# Fitting a minibinder to a plant diphosphatase

This site posed a mixed chemical problem: its strands, helices and loops placed greasy side chains beside charged groups and polar backbone, and any polar group that a binder buries needs a partner to replace water. The target was diphosphoinositol-polyphosphate diphosphatase from flowering plants (Mesangiospermae), possibly a single domain of it.

Target sequence: MGEEASIAIAAFVLQPPGAVVPPPNFAMVGCGLYRSGFPDAANFCFLTTLRLRSVLCLCPEPYPEENMEFLRENGIKLFQFGIDGCKEPFVDIPEETICEALEVVLDVRNHPLLIHCKRGKHRTGCIVGCLRKLQHWCLTSIFDEYHRFAAAKARVSDQRFIERFDVACMKISSAPFFS

Starting 67-residue minibinder: MISILLSKYLPTLEKNEKGDEYLLILRDKNSNIVSKEEFIEFIKENSDFFSGLKEAGFKLRPVFEEQ

Predicted complex (target, then binder):
Amino acid sequence: MGEEASIAIAAFVLQPPGAVVPPPNFAMVGCGLYRSGFPDAANFCFLTTLRLRSVLCLCPEPYPEENMEFLRENGIKLFQFGIDGCKEPFVDIPEETICEALEVVLDVRNHPLLIHCKRGKHRTGCIVGCLRKLQHWCLTSIFDEYHRFAAAKARVSDQRFIERFDVACMKISSAPFFS
Amino acid sequence: MISILLSKYLPTLEKNEKGDEYLLILRDKNSNIVSKEEFIEFIKENSDFFSGLKEAGFKLRPVFEEQ
């Protein structure tokens, strides 16, 4: 009957109070799973609303003391899997590191979990893209998601990494083991 | 314990021109904007997240535009 109803945008308007500001490129990846760029003190109030159990940082630099203090005060665990932010054709994304990070992401005991890198685009996009492969998303949808966050900064090397990522290295797709 | 998370939807946040509001748009695996029924389902499945925003003082209002 109402077959012409495709025109409506299904959305929520979110109006934050005062200085409660999400970190850059913030988004939900799944229930209890979030992504962003590097949060700073201006974002800490927002992060408390997520009731995070853990944070997964993909930057190799020592985690800033101010951020460590915030995590400690809120009982948040840090997992750090540093991947160098290379530019141009010298991008080298270590598949083994992505697999180790994904094991943390897939462990629901770590949730709610925030995945972040510097800007929430490249390294975060790679791990989220690989996660979508594990969830059996088609590459077109995976790349659409990657581009929404990387935008003008999208890199062919990231997309190639996601395309080539072998889900069999995780041993999750067919026979997960339980303790 | 390890489990695989299943997600049917891609939520994105887009800032308005003034930077004081965010538009949460929900898309499916094919990048199509979801139906109103699917959006309501997503809200119910993620009620803890939205409750947390409300407790933090976010104002939340749904937007459905029909021709």
């Amino acid at each position: 009957m109402g077959e012409e109803a495709s025109i409506a945008i299904a959305a929520f308007v979110l109006q934050p109070p005062g200085a409660v500001v999400p970190p850059p490129n913030f988004a939900m990846v799944g229930c209890g799973l979030y992504r962003s760029g590097f949060p700073d003190a201006a974002n800490f109030c927002f992060l408390t609303t997520l009731r995070l159990r853990s944070v997964l940082c993909l930057c190799p630099e020592p985690y800033p003391e101010e951020n460590m203090e915030f995590l400690r005060e809120n009982g948040i665990k840090l997992f750090q899997f540093g991947i160098d932010g290379c530019k141009e054709p010298f991008v080298d994304i270590p598949e083994e590191t992505i697999c180790e990070a994904l094991e943390v992401v897939l462990d629901v005991r770590n949730h709610p979990l925030l995945i972040h890198c510097k800007r929430g685009k490249h390294r975060t996009g790679c791990i989220v893209g690989c996660l979508r492969k594990l969830q059996h998303w088609c590459l077109t949808s995976i790349f659409d998601e990657y581009h929404r966050f990387a935008a003008a900064k999208a890199r062919v090397s990231d997309q190639r990494f996601i395309e080539r990522f072998d889900v069999a290295c995780m041993k999750i797709s067919s026979a997960p083991f339980f303790s | 314990m390890i489990s695989i998370l299943l997600s049917k939807y891609l939520p994105t946040l887009e800032k308005n021109e003034k930077g004081d509001e965010y538009l949460l748009i929900l898309r499916d695996k094919n990048s199509n904007i979801v139906s109103k029924e699917e959006f309501i389902e997503f809200i119910k499945e993620n009620s803890d997240f939205f409750s947390g925003l409300k407790e933090a003082g976010f104002k939340l209002r749904p937007v459905f535009e029909e021709q």

Every structure and effect on binding described here came from computation, not experiment. A script chose the changes, all in the binder, and each mutant was compared with the working design, the best so far.

## 1. Glu21Tyr/Leu24Ile/Pro62Met

The predicted outcome was a tie, so the working design stayed. Tyr21, in the binder's second strand, met target Val13 and Gln15 just as glutamate had. Ile24 kept the backbone bond to target Phe12 and added contact with target Leu14, while Met62, like proline, rested against that phenylalanine.

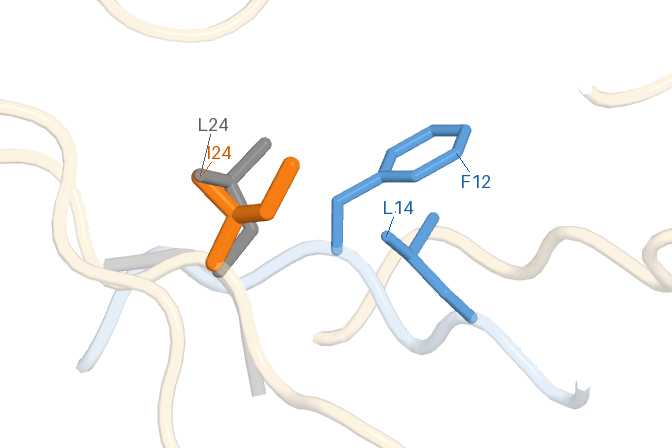
Leu24Ile beside target Phe12 and Leu14, with the old side chain gray, the new one orange and target residues blue. The close-ups each come from a single predicted structure, whose polar contacts are dashed; only those that persist from model to model count as bonds in the text.

## 2. Leu23Phe/Glu45Trp/Val63Ala

Predicted binding hardly moved, and the mutant was set aside. Position 23 traded target Ala11 for Val13, and third-strand position 63 did the reverse while keeping its backbone bond, so the two may have compensated. Position 45 only grazed the target with either side chain.

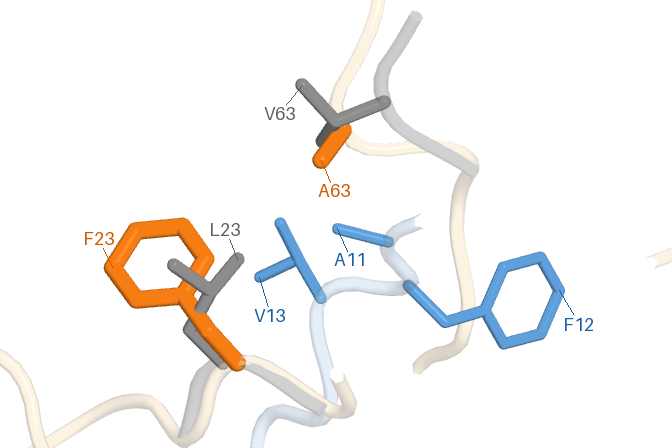
Val63Ala and Leu23Phe with target Ala11, Phe12 and Val13.

## 3. Leu10Tyr/Glu21Tyr

Neither a gain nor a loss was predicted, and neither change was kept. In the first strand, Leu10 had touched target Trp137 and Glu145; tyrosine touched Trp137 and Gln135 instead. Position 21 retained its partners.

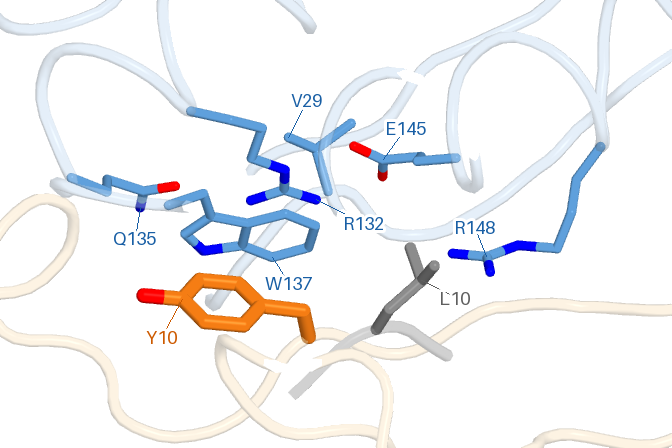
Leu10Tyr near target Gln135, Trp137, Glu145 and Arg148.

## 4. Leu5Ile/Glu55Lys/Gln67Leu

This mutant was predicted to be level with the working design, which remained. Loop positions 5 and 67 were peripheral before and after. Reversing the charge at helix position 55 removed a salt bridge to target Arg51, suggesting that the bridge mattered little or that new contacts elsewhere offset it.

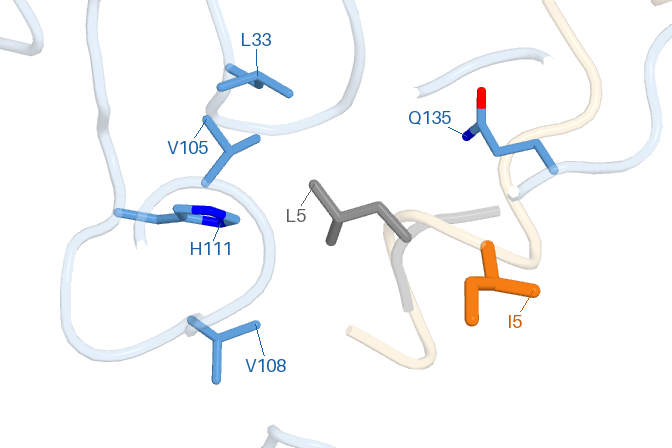
Leu5Ile near target Val108, His111 and Gln135.

## 5. Ile2Ser/Pro11Ala/Asp28Asn

These changes brought a large predicted gain, and all entered the working design. Pro11 had leaned on target Met28; Ala11 did too, but also formed a backbone hydrogen bond with it. Proline lacks an amide hydrogen, so its removal plausibly freed the first strand to pair. Nearby, binder Ser7 and Tyr9 gained bonds to the backbone of target Val29 and Cys31. Ser2 and Asn28 made only glancing contact, though no change was tested alone.

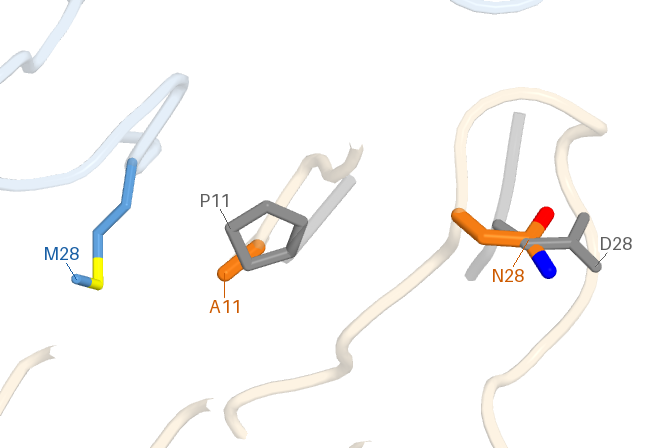
Pro11Ala and Asp28Asn, shown with target Met28.

## 6. Asn46His/Leu53Glu/Glu66Leu

A large predicted loss ruled this mutant out. In the helix, Asn46 had contacted target Met28 and Leu53 had covered target Leu14, whereas Glu66 was marginal. Putting a charge against leucine may have been costly, but the mutant could not be placed reliably, leaving the cause open.

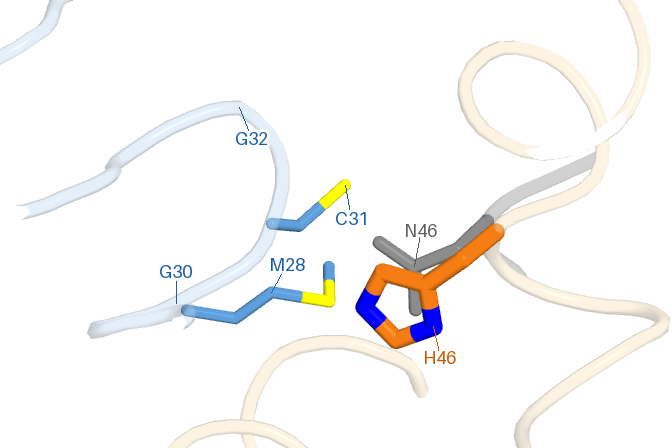
Asn46His near target Met28, Gly30 and Cys31.

## 7. Leu13Thr/Phe42Met/Glu65Met

The predicted loss was severe, and the changes were discarded. Leu13 had nestled against target Pro22 and Phe26, Phe42 had covered target Met28, and Glu65 had paired with the backbone of target Ile9. Smaller or more flexible side chains might have weakened the hydrophobic packing, but no trustworthy arrangement emerged to show it.

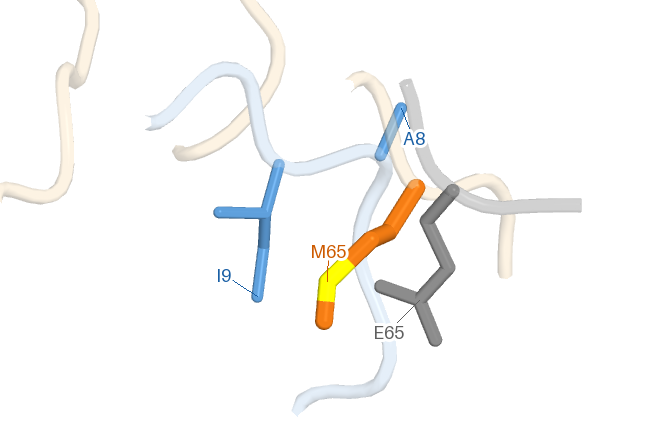
Glu65Met beside target Ala8 and Ile9.

## 8. Ile4Val/Asn30Asp

Predicted binding held steady, so the working design stood. Valine in the N-terminal loop kept the backbone bond to target Gln135 and contacts with target Leu106 and His111, exchanging target Leu33 for Leu131. Position 30 merely brushed target Ser141, charged or not.

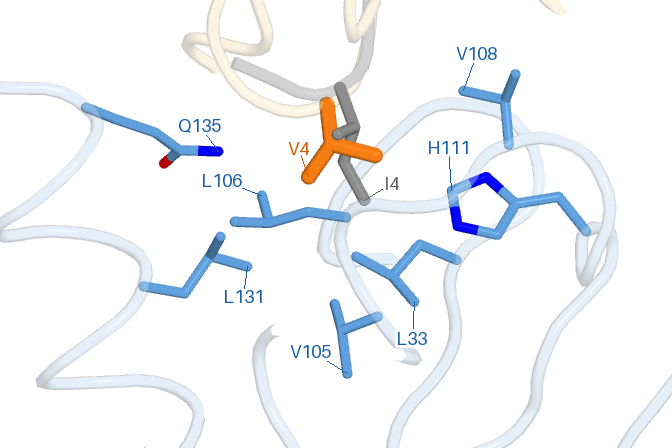
Ile4Val among target Leu33, Leu106, His111, Leu131 and Gln135.

## 9. Asp48Glu/Gly52Gln/Arg61Tyr

The result was a predicted loss, and the mutant was dropped. In the helix, Glu48 lost a faint contact with target Arg51 while Gln52 settled against it. Tyr61 preserved arginine's backbone bond and packing with target Val13. However, binder Glu65 lost its pairing with target Ile9, and binder Phe58 left target Gln15, hinting at a disturbance around the third strand.

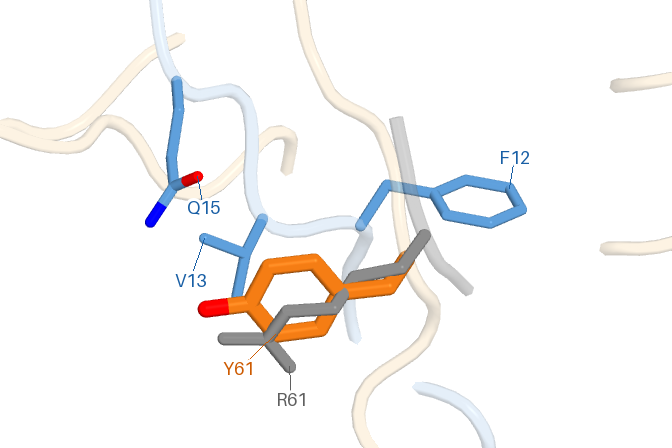
Arg61Tyr with target Phe12, Val13 and Gln15.

## 10. Leu23Ile/Phe58Gly

This pair also gave a predicted loss and was rejected. Phe58, in the loop before the third strand, had lain against target Leu14, Gln15, Pro16, Pro17, Val20 and Phe46; glycine held none of them. Uncovering that largely nonpolar patch was the likely cost, although Ile23 also gave up target Ala11 and binder Tyr9 lost its contacts.

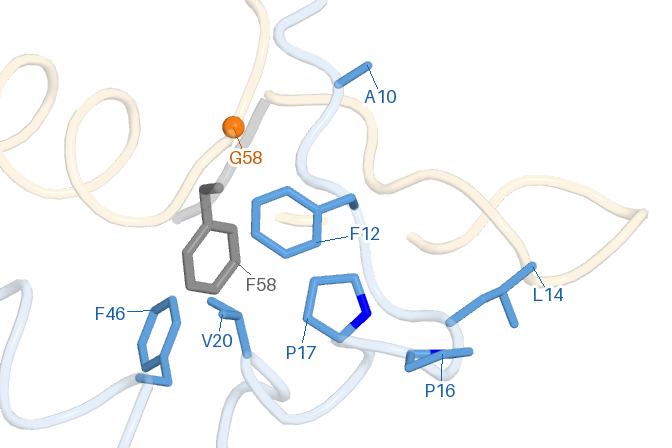
Phe58Gly near target Leu14, Pro16, Pro17, Val20 and Phe46.

## 11. Leu10Tyr/Glu21Tyr/Ile25Val

A predicted gain made this the working design. Leu10 had touched target Glu145 and Phe149; Tyr10 reached Val29, Trp137 and Glu145 and hydrogen-bonded to Arg148. A ring with a hydroxyl suited that mixed surface. Tyr21 traded target Gln15 for Leu14, and position 25 stayed marginal. Both tyrosines had been neutral together in mutant 3, so any benefit from them apparently depended on Val25 or on the changes inherited from mutant 5.

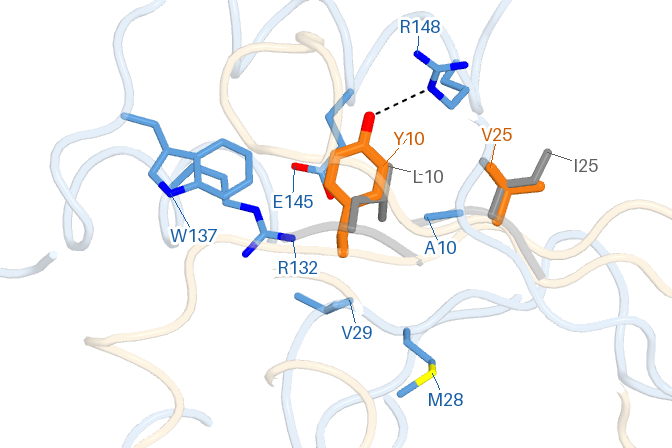
Leu10Tyr and Ile25Val with target Ala10, Val29, Trp137, Glu145 and Arg148.

## 12. Gly52Tyr/Gln67Met

The prediction was essentially unchanged, and the mutant was not adopted. Tyr52 reached target Arg51, which glycine had only skimmed. Terminal Met67 swapped hydrogen bonds with target Ser6 and Ile7 for side-chain contact with Ile7. Small advantages and costs may have cancelled.

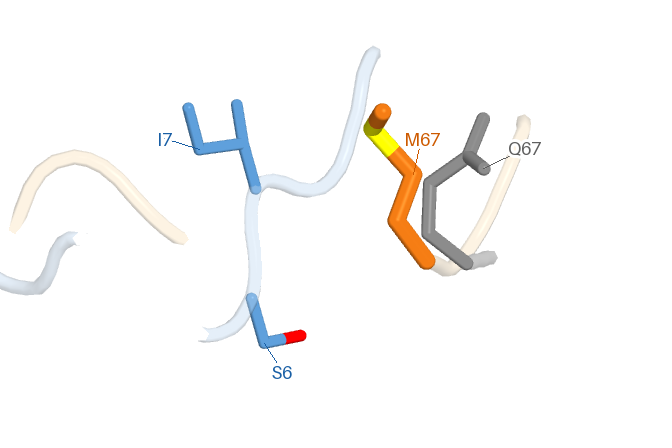
Gln67Met beside target Ser6 and Ile7.

## 13. Leu6Gln/Tyr10Val/Phe39His

A steep predicted loss left the working design in place. Val10 retained only target Trp137, surrendering tyrosine's other contacts and its bond to Arg148. His39 put a more polar ring against target Ala11 and Phe12 and lost phenylalanine's contact with Ala10. Either could have hurt, whereas position 6 had scarcely been engaged.

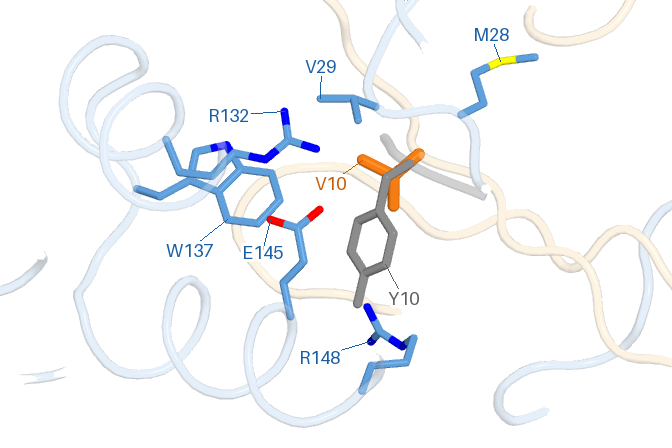
Tyr10Val near target Val29, Trp137, Glu145 and Arg148.

## 14. Ile4Val/Leu26Ile

The pair produced a predicted gain and was carried forward. Val4 kept target Leu131 and the bond to Gln135, exchanging Leu33 and His111 for Leu106. Leu26 had paired with target Ala10; Ile26 instead lay against target Arg148, and binder Val25 took over the pairing, suggesting a one-residue slide of the second strand. Ile4Val had appeared in neutral mutant 8, which pointed tentatively to Ile26, though the background differed.

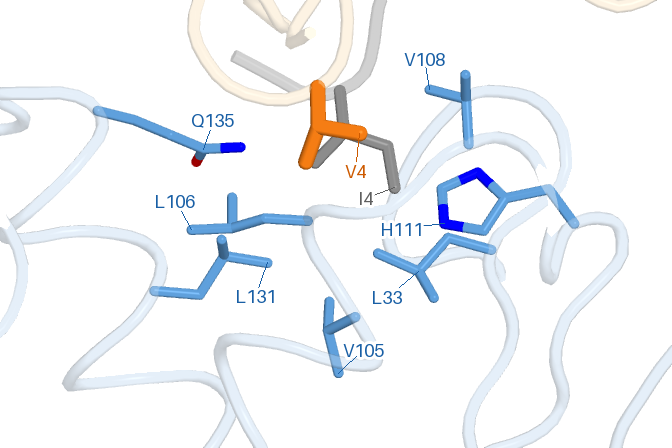
Ile4Val among target Leu33, Leu106, His111, Leu131 and Gln135.

## 15. Leu13Phe/Val34Ile

No clear gain or loss was predicted, so neither change was retained. Phe13 kept leucine's partners, target Pro22 and Phe26, and added Leu14 and Phe46. Loop residue Ile34 touched target Ala10 as valine had. The wider packing did not explain the flat result.

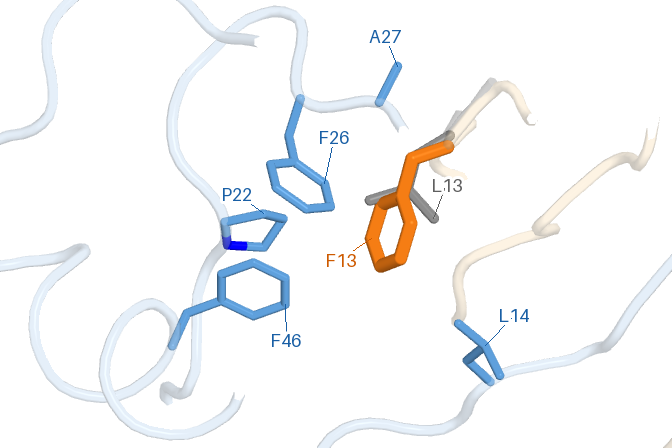
Leu13Phe among target Leu14, Pro22, Phe26 and Phe46.

## What the target wanted

Mutant 14 was the best overall, with a confidently modelled interface and a large predicted gain over the start. It carried Ile2Ser/Ile4Val/Leu10Tyr/Pro11Ala/Glu21Tyr/Ile25Val/Leu26Ile/Asp28Asn.

Final sequence: MSSVLLSKYYATLEKNEKGDYYLLVIRNKNSNIVSKEEFIEFIKENSDFFSGLKEAGFKLRPVFEEQ

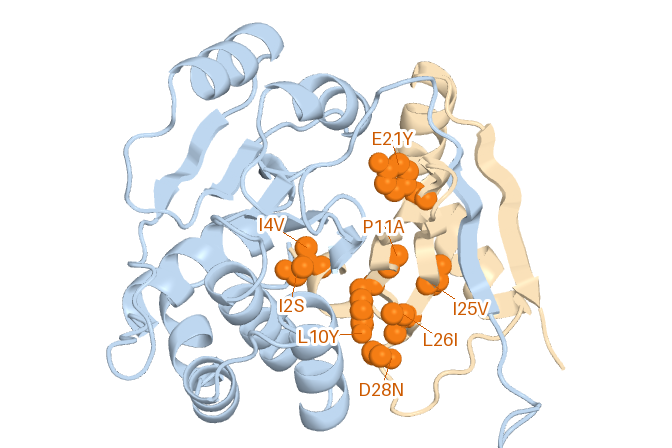
The final complex, with the target pale blue, the binder pale orange and side chains differing from the start as orange spheres.

The predictions favored backbone pairing surrounded by hydrophobic packing. The binder's second and third strands paired with the target stretch from Ile9 to Gln15, and alanine at binder position 11, unlike proline, paired with target Met28.

Among binder side chains, they favored aromatic rings at 39, 42, 49 and 50 over target Phe12 and Met28, and at 58 against the patch around target Pro16 and Phe46. Nonpolar residues suited 13 and 53, as did branched aliphatic ones at 4 and 26. Tyrosine at 10 offered both packing near target Trp137 and a hydrogen bond to target Arg148.

The predictions argued against stripping the side chain from 58, shrinking 10 to valine, or making 13, 39 or 53 more polar, although each warning came from a mutant with several changes. Mutants that varied the termini or added bulk near target Arg51 mostly offered little.